The target is an anti-sigma factor antagonist from Bacteroidota.

Target sequence: MILIETNNEKAIIIEIRGRLDTTNFSQLEQKIMGHIEAGKIDILIDCSAMDYVSSSGLRIFLIALKKITALNGQFVLCGLMDNIREIFEISGFTSIFKIYDDQQTALHTF

Starting nanobody, numbered sequentially along the chain: EVQLVESGGGLVQAGGSLRLSCVASGIPDMDDASAWYRQPPGNERDWVATIFEDITLYADSVKGRFTVSRDNAKNTLYLQMNSLEPEDTATYYCWDYESRIWGQGTLVTVSS

A model of the two together, with the target as the first chain:
Amino acid sequence: MILIETNNEKAIIIEIRGRLDTTNFSQLEQKIMGHIEAGKIDILIDCSAMDYVSSSGLRIFLIALKKITALNGQFVLCGLMDNIREIFEISGFTSIFKIYDDQQTALHTF
Amino acid sequence: EVQLVESGGGLVQAGGSLRLSCVASGIPDMDDASAWYRQPPGNERDWVATIFEDITLYADSVKGRFTVSRDNAKNTLYLQMNSLEPEDTATYYCWDYESRIWGQGTLVTVSS
Repeated sequence: MILIETNNEKAIIIEIRGRLDTTNFSQLEQKIMGHIEAGKIDILIDCSAMDYVSSSGLRIFLIALKKITALNGQFVLCGLMDNIREIFEISGFTSIFKIYDDQQTALHTF
Repeated sequence: EVQLVESGGGLVQAGGSLRLSCVASGIPDMDDASAWYRQPPGNERDWVATIFEDITLYADSVKGRFTVSRDNAKNTLYLQMNSLEPEDTATYYCWDYESRIWGQGTLVTVSS
């Protein structure tokens, strides 16, 4: 898994490349929590290169959403591949997350 | 291999309660993420509730009336349904995220 971070004027953008699974989910968790502790509570996760997500990875998204929402920030996802979007739909996540097609569309909502 | 079996469905009057169970068989599968779905007659499956360890999530249509819970010792997922309405009539399915399988379903009919 490769994490690529961009500091945009509207949000911190974290791109996930590869698999988000039980062997690596802690890296994403630490990066997100570090931003929250630093007061960066507007976060966009770009999932356009993420081809697998485990239940541990989904848990990190849920924890981040809950924490950022409690701080009146925004936690947004974009670019879900079709197979990943199907998992989000079946897991009920499309009803609770703000999910957009790409970064450009998502950034207009911040 | 994981198998999911739902039970507890039946006929109940509006305002009544039911408790659904989903028993998993196989090696360890209800400890991370599980969900309940329902399929009303002639419609698509709709999300009802999700449980991740201690985190619970509910569809707006069931908030305050339904409670999802899990007993890891029994490898069983529960859905407590209170204040049932005719619109809750559906076949209820459990879903396990890790194994990515559905159960066979249990029918709930709520009469007015």

All structures and binding outcomes here come from computational prediction, not from measurement.

Round 1 swaps the binder's Ala33 to Leu in CDR1, and Asp54 to Glu and Ile55 to Phe in CDR2. The design is predicted to bind better. Leu33 reaches target Ser91 and Phe93, where Ala made no lasting contact, and the longer Glu54 forms a new salt bridge with target Arg59. Ile55 only grazed target Ile63, whereas Phe55 lies across Leu62, Ile63 and Lys66 on the same helix. Added reach may explain the gain, though no swap can be credited alone. All three enter the baseline.

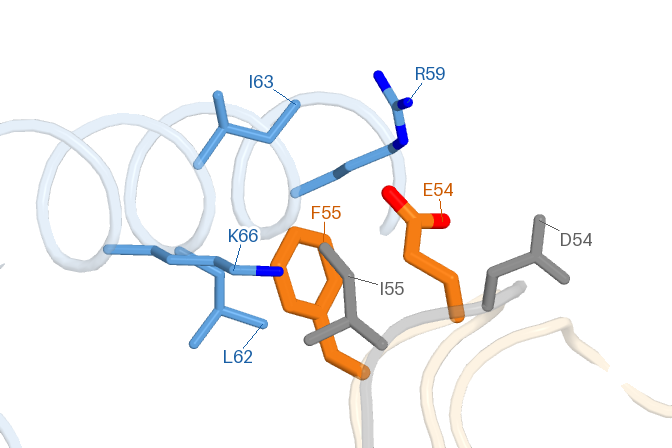
Ile55 to Phe and Asp54 to Glu beside target Arg59, Leu62, Ile63 and Lys66, with old side chains gray, new ones orange and target residues blue. Dashes in these pictures mark polar contacts in a single prediction; only those that persist from model to model count as bonds in the text.

Round 2 tries Leu33 to Ala, Phe52 to Tyr in CDR2 and Tyr97 to Arg in CDR3. Predicted binding is worse. The variant cannot be placed reliably, so only the old contacts offer clues. Phe52 sat against target Ser55, Leu58, Arg59 and Leu62, where a hydroxyl may fit poorly, and Arg97 would bring charge near target Ile87. The baseline stays.

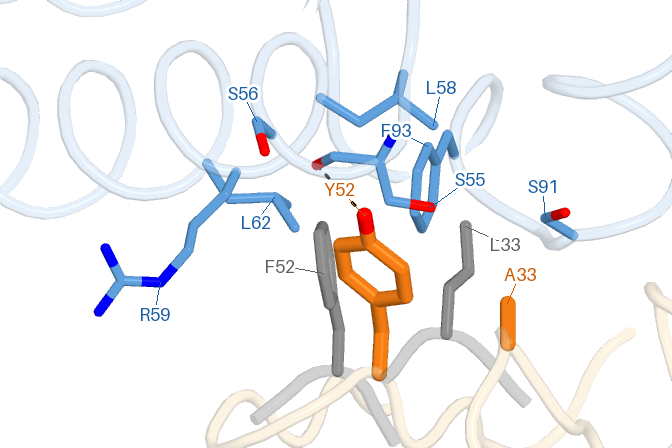
Phe52 to Tyr and Leu33 to Ala near target Leu58, Arg59, Leu62 and Phe93.

Round 3 combines Phe55 to Pro, Leu57 to Asp in CDR2 and Tyr97 to Leu, and is predicted to bind about as well as the baseline, which is kept. Pro55 leaves the target helix, and Asp57 gives up Leu's contact with target Phe93 and Ile96. Leu97 still meets target Ser55 and Ile87 but loses Tyr's hydrogen bond to the Val53 backbone. New interactions may compensate, including a salt bridge from binder Asp32 to target Arg59.

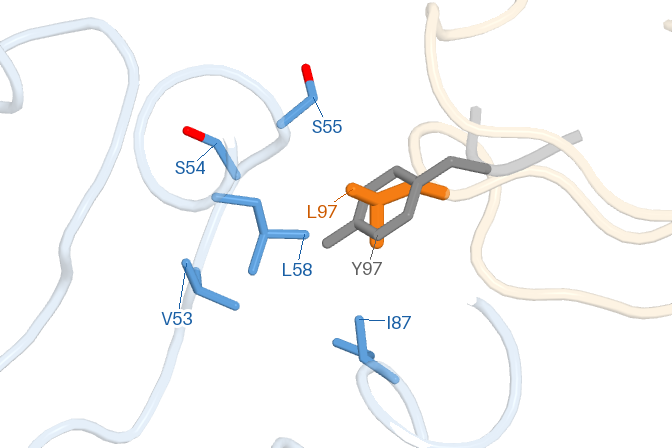
Tyr97 to Leu beside target Val53, Ser55 and Ile87.

In round 4, Leu33 to Ser and Glu54 to Ile give a design predicted to bind worse, and neither is kept. No dependable complex emerges. Ser offers little nonpolar surface to target Phe93, and Ile cannot form a salt bridge with target Arg59, so either swap could be responsible.

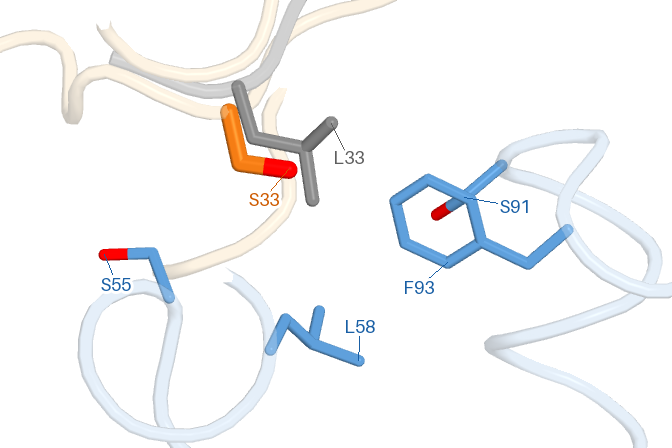
Leu33 to Ser near target Ser55, Leu58, Ser91 and Phe93.

Round 5 pairs Thr50 to Glu in CDR2 with Tyr97 to Ser. This variant is predicted to bind far worse and is dropped. Its placement is uncertain. Thr50 hydrogen-bonded to the backbone of target Ser91, a spot that may not accommodate a longer, charged side chain, while Ser97 is probably too short to span target Val53 and Ile87.

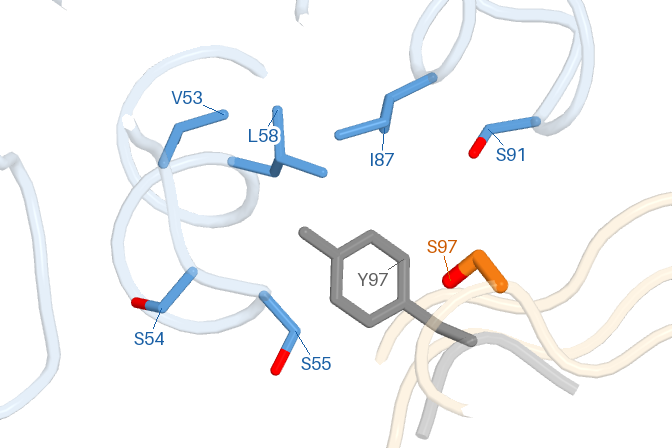
Tyr97 to Ser, laid onto the baseline's pose, near target Val53, Ser55 and Ile87.

Round 6 brings Phe55 to His, Tyr97 to Leu and, in CDR3, Arg100 to Gly. The prediction is for worse binding, so the baseline holds. Arg100 only brushed target Ile87, and round 3 tolerated both Leu97 and the loss of Phe55. With no trustworthy structure for the variant, the contacts do not explain this drop.

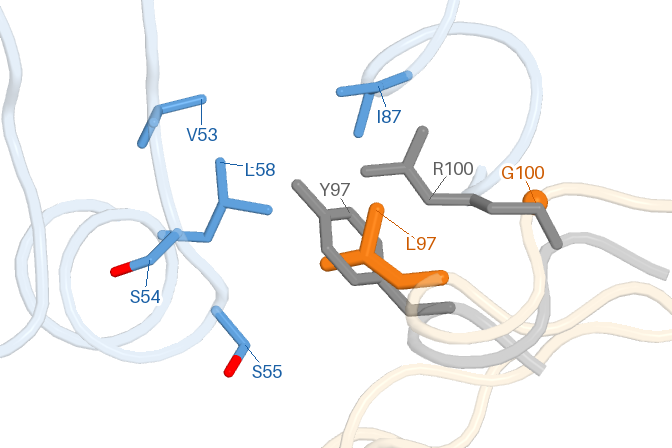
Tyr97 to Leu and Arg100 to Gly near target Val53, Ser55 and Ile87.

Round 7 swaps Leu33 to Ile and Tyr97 to His, leaving predicted binding essentially unchanged. Ile33 keeps target Phe93 but lets go of Ser91. His97 loses the bond to target Val53 and only skims Ser55, Leu58, Ile87 and Ser91. A new hydrogen bond from binder Asp32 to target Ser55 may offset this. Neither swap is adopted.

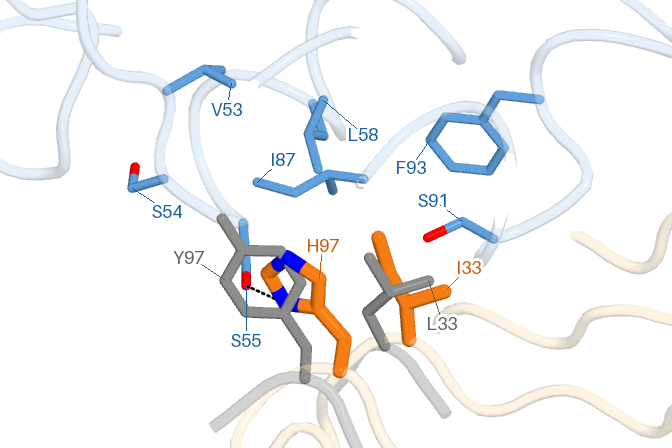
Tyr97 to His and Leu33 to Ile among target Val53, Ser55, Ile87 and Phe93.

With Leu33 to Glu, Leu57 to Val and Tyr97 to Met, round 8 is predicted to bind far worse and is set aside. The binding arrangement is unresolved. Since round 3 tolerated replacements at both 57 and 97, suspicion falls on Glu33, which would put a charge against the nonpolar ring of target Phe93.

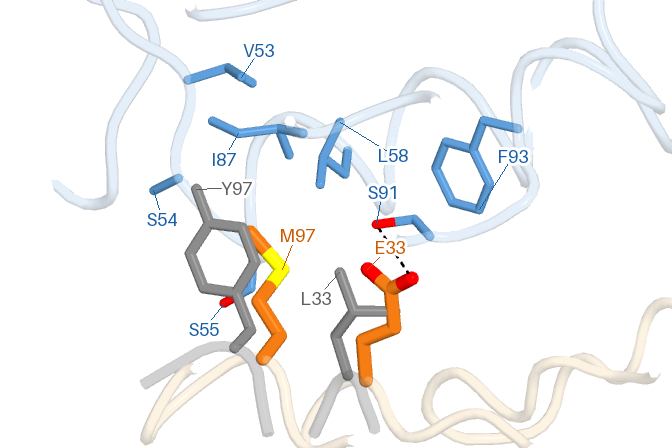
Tyr97 to Met and Leu33 to Glu near target Val53, Ile87, Ser91 and Phe93.

Round 9 makes Phe52 to Ser and Leu57 to Thr. Binding is predicted to be far worse, and the baseline is unchanged. No reliable complex is found. Both swaps trade hydrophobic bulk for a small polar group, which would probably leave target Leu58 and Leu62, and also Phe93 and Ile96, poorly covered.

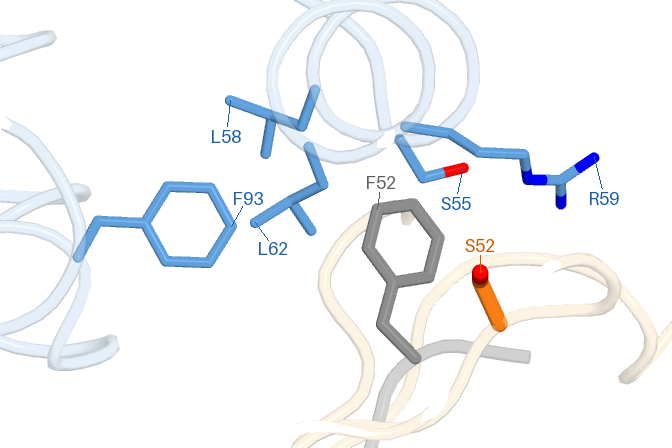
Phe52 to Ser beside target Leu58, Arg59, Leu62 and Phe93.

Round 10 tests Leu33 to Phe, Leu57 to Ala and Tyr97 to Gly, a set predicted to bind worse. The new contacts cannot be read with confidence. Gly97 leaves no side chain for target Ser55 and Ile87, and Ala57 has little to offer target Ile96. A larger residue at 33 apparently does not make up for this, and none of the swaps is kept.

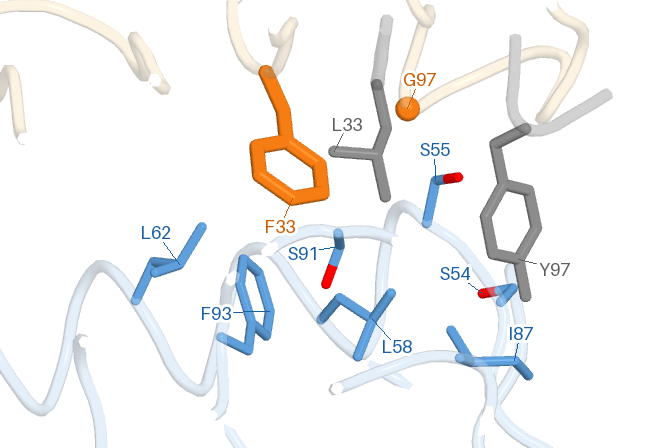
Leu33 to Phe and Tyr97 to Gly near target Ser55, Ile87, Ser91 and Phe93.

Round 11 swaps Phe52 to Leu and Arg100 to Gly. The result is predicted to bind far better. Leu52 gives up target Ser55 but holds Leu58, Arg59 and Leu62, and binder Phe55 now rests on target Arg59, while binder Leu33 loosens from target Phe93. Gly100 sheds only a faint contact with target Ile87. Leu may fit the helix more comfortably than a rigid ring. Gly100 was also in round 6's predicted drop, which hints that Leu52 matters more but does not isolate it. Both join the baseline.

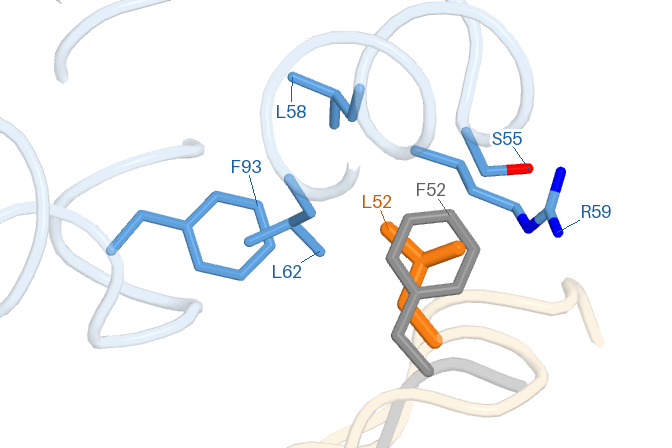
Phe52 to Leu beside target Ser55, Leu58, Arg59 and Leu62.

Round 12 takes Glu54 to His and, in CDR3, Trp95 to Leu. Far worse binding is predicted, and both are discarded. The variant has no well-defined position on the target. His lacks the negative charge that paired with target Arg59, and Leu may be too small to cover target Ile90 as Trp did alongside framework residues Tyr37 and Trp102.

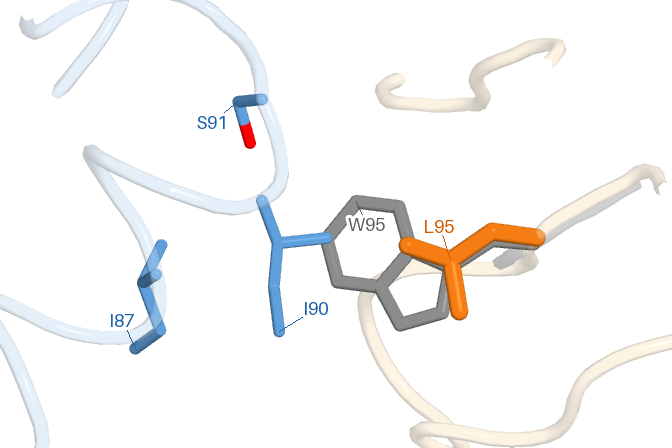
Trp95 to Leu near target Ile87, Ile90 and Ser91.

Phe55 to Tyr and Tyr97 to Trp make up round 13, which is predicted to bind far worse. Tyr55 keeps target Leu62 and Ile63 but trades Arg59 for Lys66, and binder Glu54 loses its salt bridge. Trp97 retains target Ser54, Ser55 and Ile87 without the bond to Val53. Larger rings thus preserve much of the packing, and the lost polar interactions may be the cost. The baseline remains.

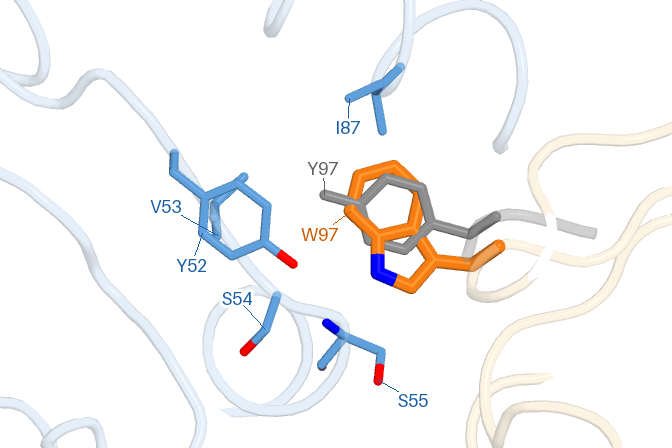
Tyr97 to Trp beside target Val53, Ser54, Ser55 and Ile87.

Round 14 tries Leu52 to Thr and Tyr97 to Phe, and predicted binding is far worse. Thr52 withdraws from target Leu58 and Arg59 and scarcely reaches Leu62. Phe97 keeps Tyr's packing and adds target Leu58, but has no hydroxyl for the Val53 backbone. Rounds 3 and 7 tolerated losing that bond, so the short Thr52 seems the likelier cause. Neither carries forward.

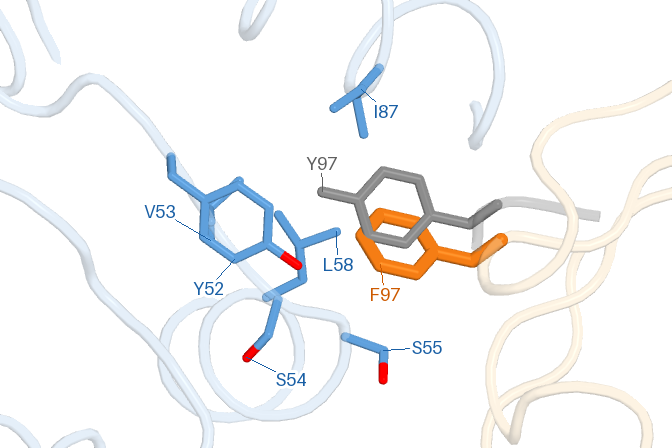
Tyr97 to Phe beside target Val53, Ser55, Leu58 and Ile87.

Round 15 combines Leu33 to Asp, Leu52 to Val and Leu57 to Ile. It is predicted to bind far worse and is not retained. Its structure on the target is in doubt. Asp33 would bring charge close to target Leu58 and Phe93, and Val52 may fall short of the helix, as Thr did. Ile57 stays hydrophobic but presents a different shape to target Phe93 and Ile96.

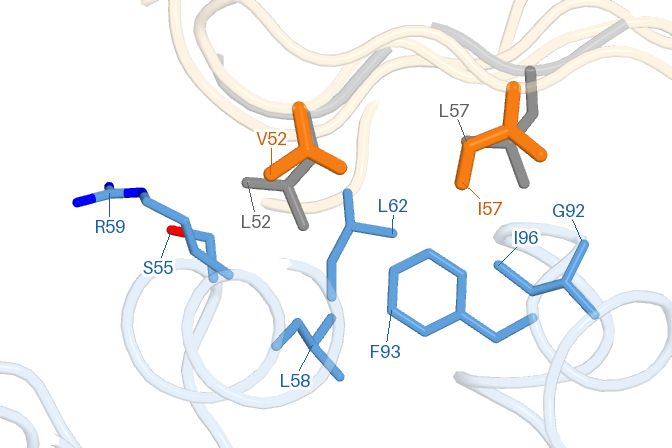
Leu52 to Val and Leu57 to Ile near target Leu58, Leu62, Phe93 and Ile96.

In round 16, Leu33 to Phe and Glu54 to Asp lead to far worse predicted binding. Phe33 presses against target Ser55, Leu58, Ser91 and Phe93, which Leu only grazed, and also reaches Ile87. Asp54 keeps the charge but, one carbon shorter, loses the salt bridge to target Arg59. That loss, or crowding by Phe33, may outweigh the added contact. The baseline stands.

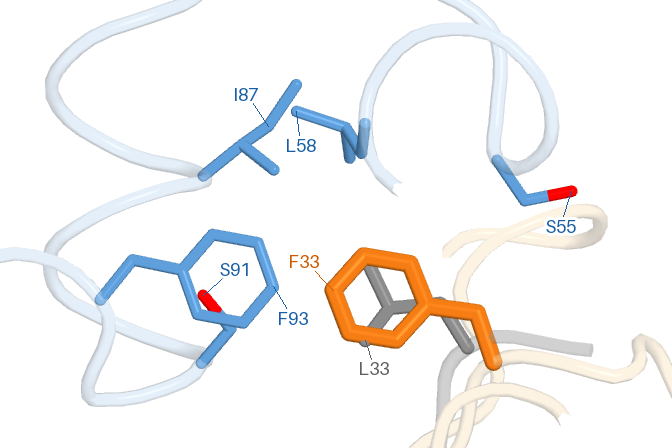
Leu33 to Phe among target Ser55, Leu58, Ile87, Ser91 and Phe93.

Round 17 swaps Leu52 to Tyr, Leu57 to Arg and Tyr97 to Trp, for a design predicted to bind far worse, and it is dropped. No convincing complex results. Tyr52 may crowd target Leu58 and Leu62, Arg57 would place charge by target Phe93 and Ile96, and Trp97 lacks the hydroxyl that reached target Val53.

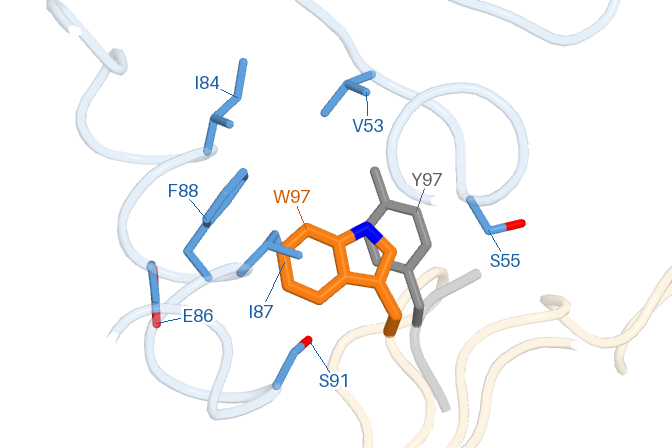
Tyr97 to Trp, laid onto the baseline's pose, near target Val53, Ile87, Phe88 and Ser91.

The best design is the round 11 baseline, carrying Leu33, Leu52, Glu54, Phe55 and Gly100. It has a confidently modelled interface and is predicted to bind far better than the start.

Final sequence: EVQLVESGGGLVQAGGSLRLSCVASGIPDMDDLSAWYRQPPGNERDWVATILEEFTLYADSVKGRFTVSRDNAKNTLYLQMNSLEPEDTATYYCWDYESGIWGQGTLVTVSS

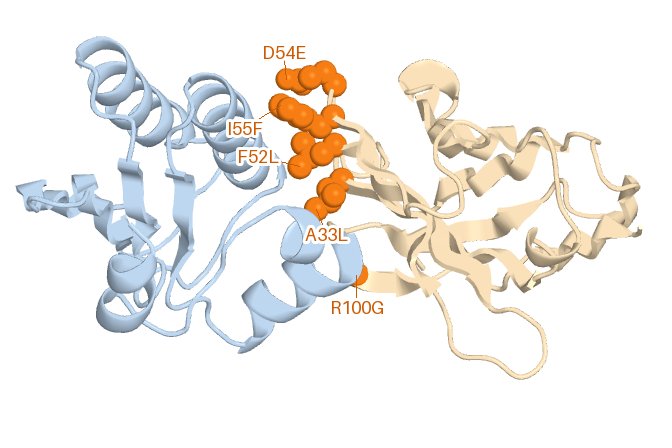
The whole final complex, with the target pale blue, the binder pale orange and side chains that differ from the start as orange spheres.

Against this target, the predictions favor hydrophobic cover of the helix bearing Leu58, Leu62 and Ile63, with acidic partners for its Arg59. On the binder, that means Leu at 52, Phe at 55, and Glu at both 53 and 54. The target's second patch is met by aromatic Tyr37, Trp95 and Trp102 around its Ile90, by Leu57 against its Phe93 and Ile96, and by Thr50 bonding to its Ser91 backbone. Binder Tyr97 both covers target Ile87 and bonds to the Val53 backbone, although positions 55, 57 and 97 tolerate change in some combinations. Position 33 appears to suit Leu or Ile, and 100 needs no side chain.

The predictions disfavor designs with polar, charged or aromatic replacements at binder position 33, short side chains or Tyr at 52, anything tried in place of Glu54, and Trp or very small residues at 97. Because every round changes several residues together, these preferences are inferences from combinations.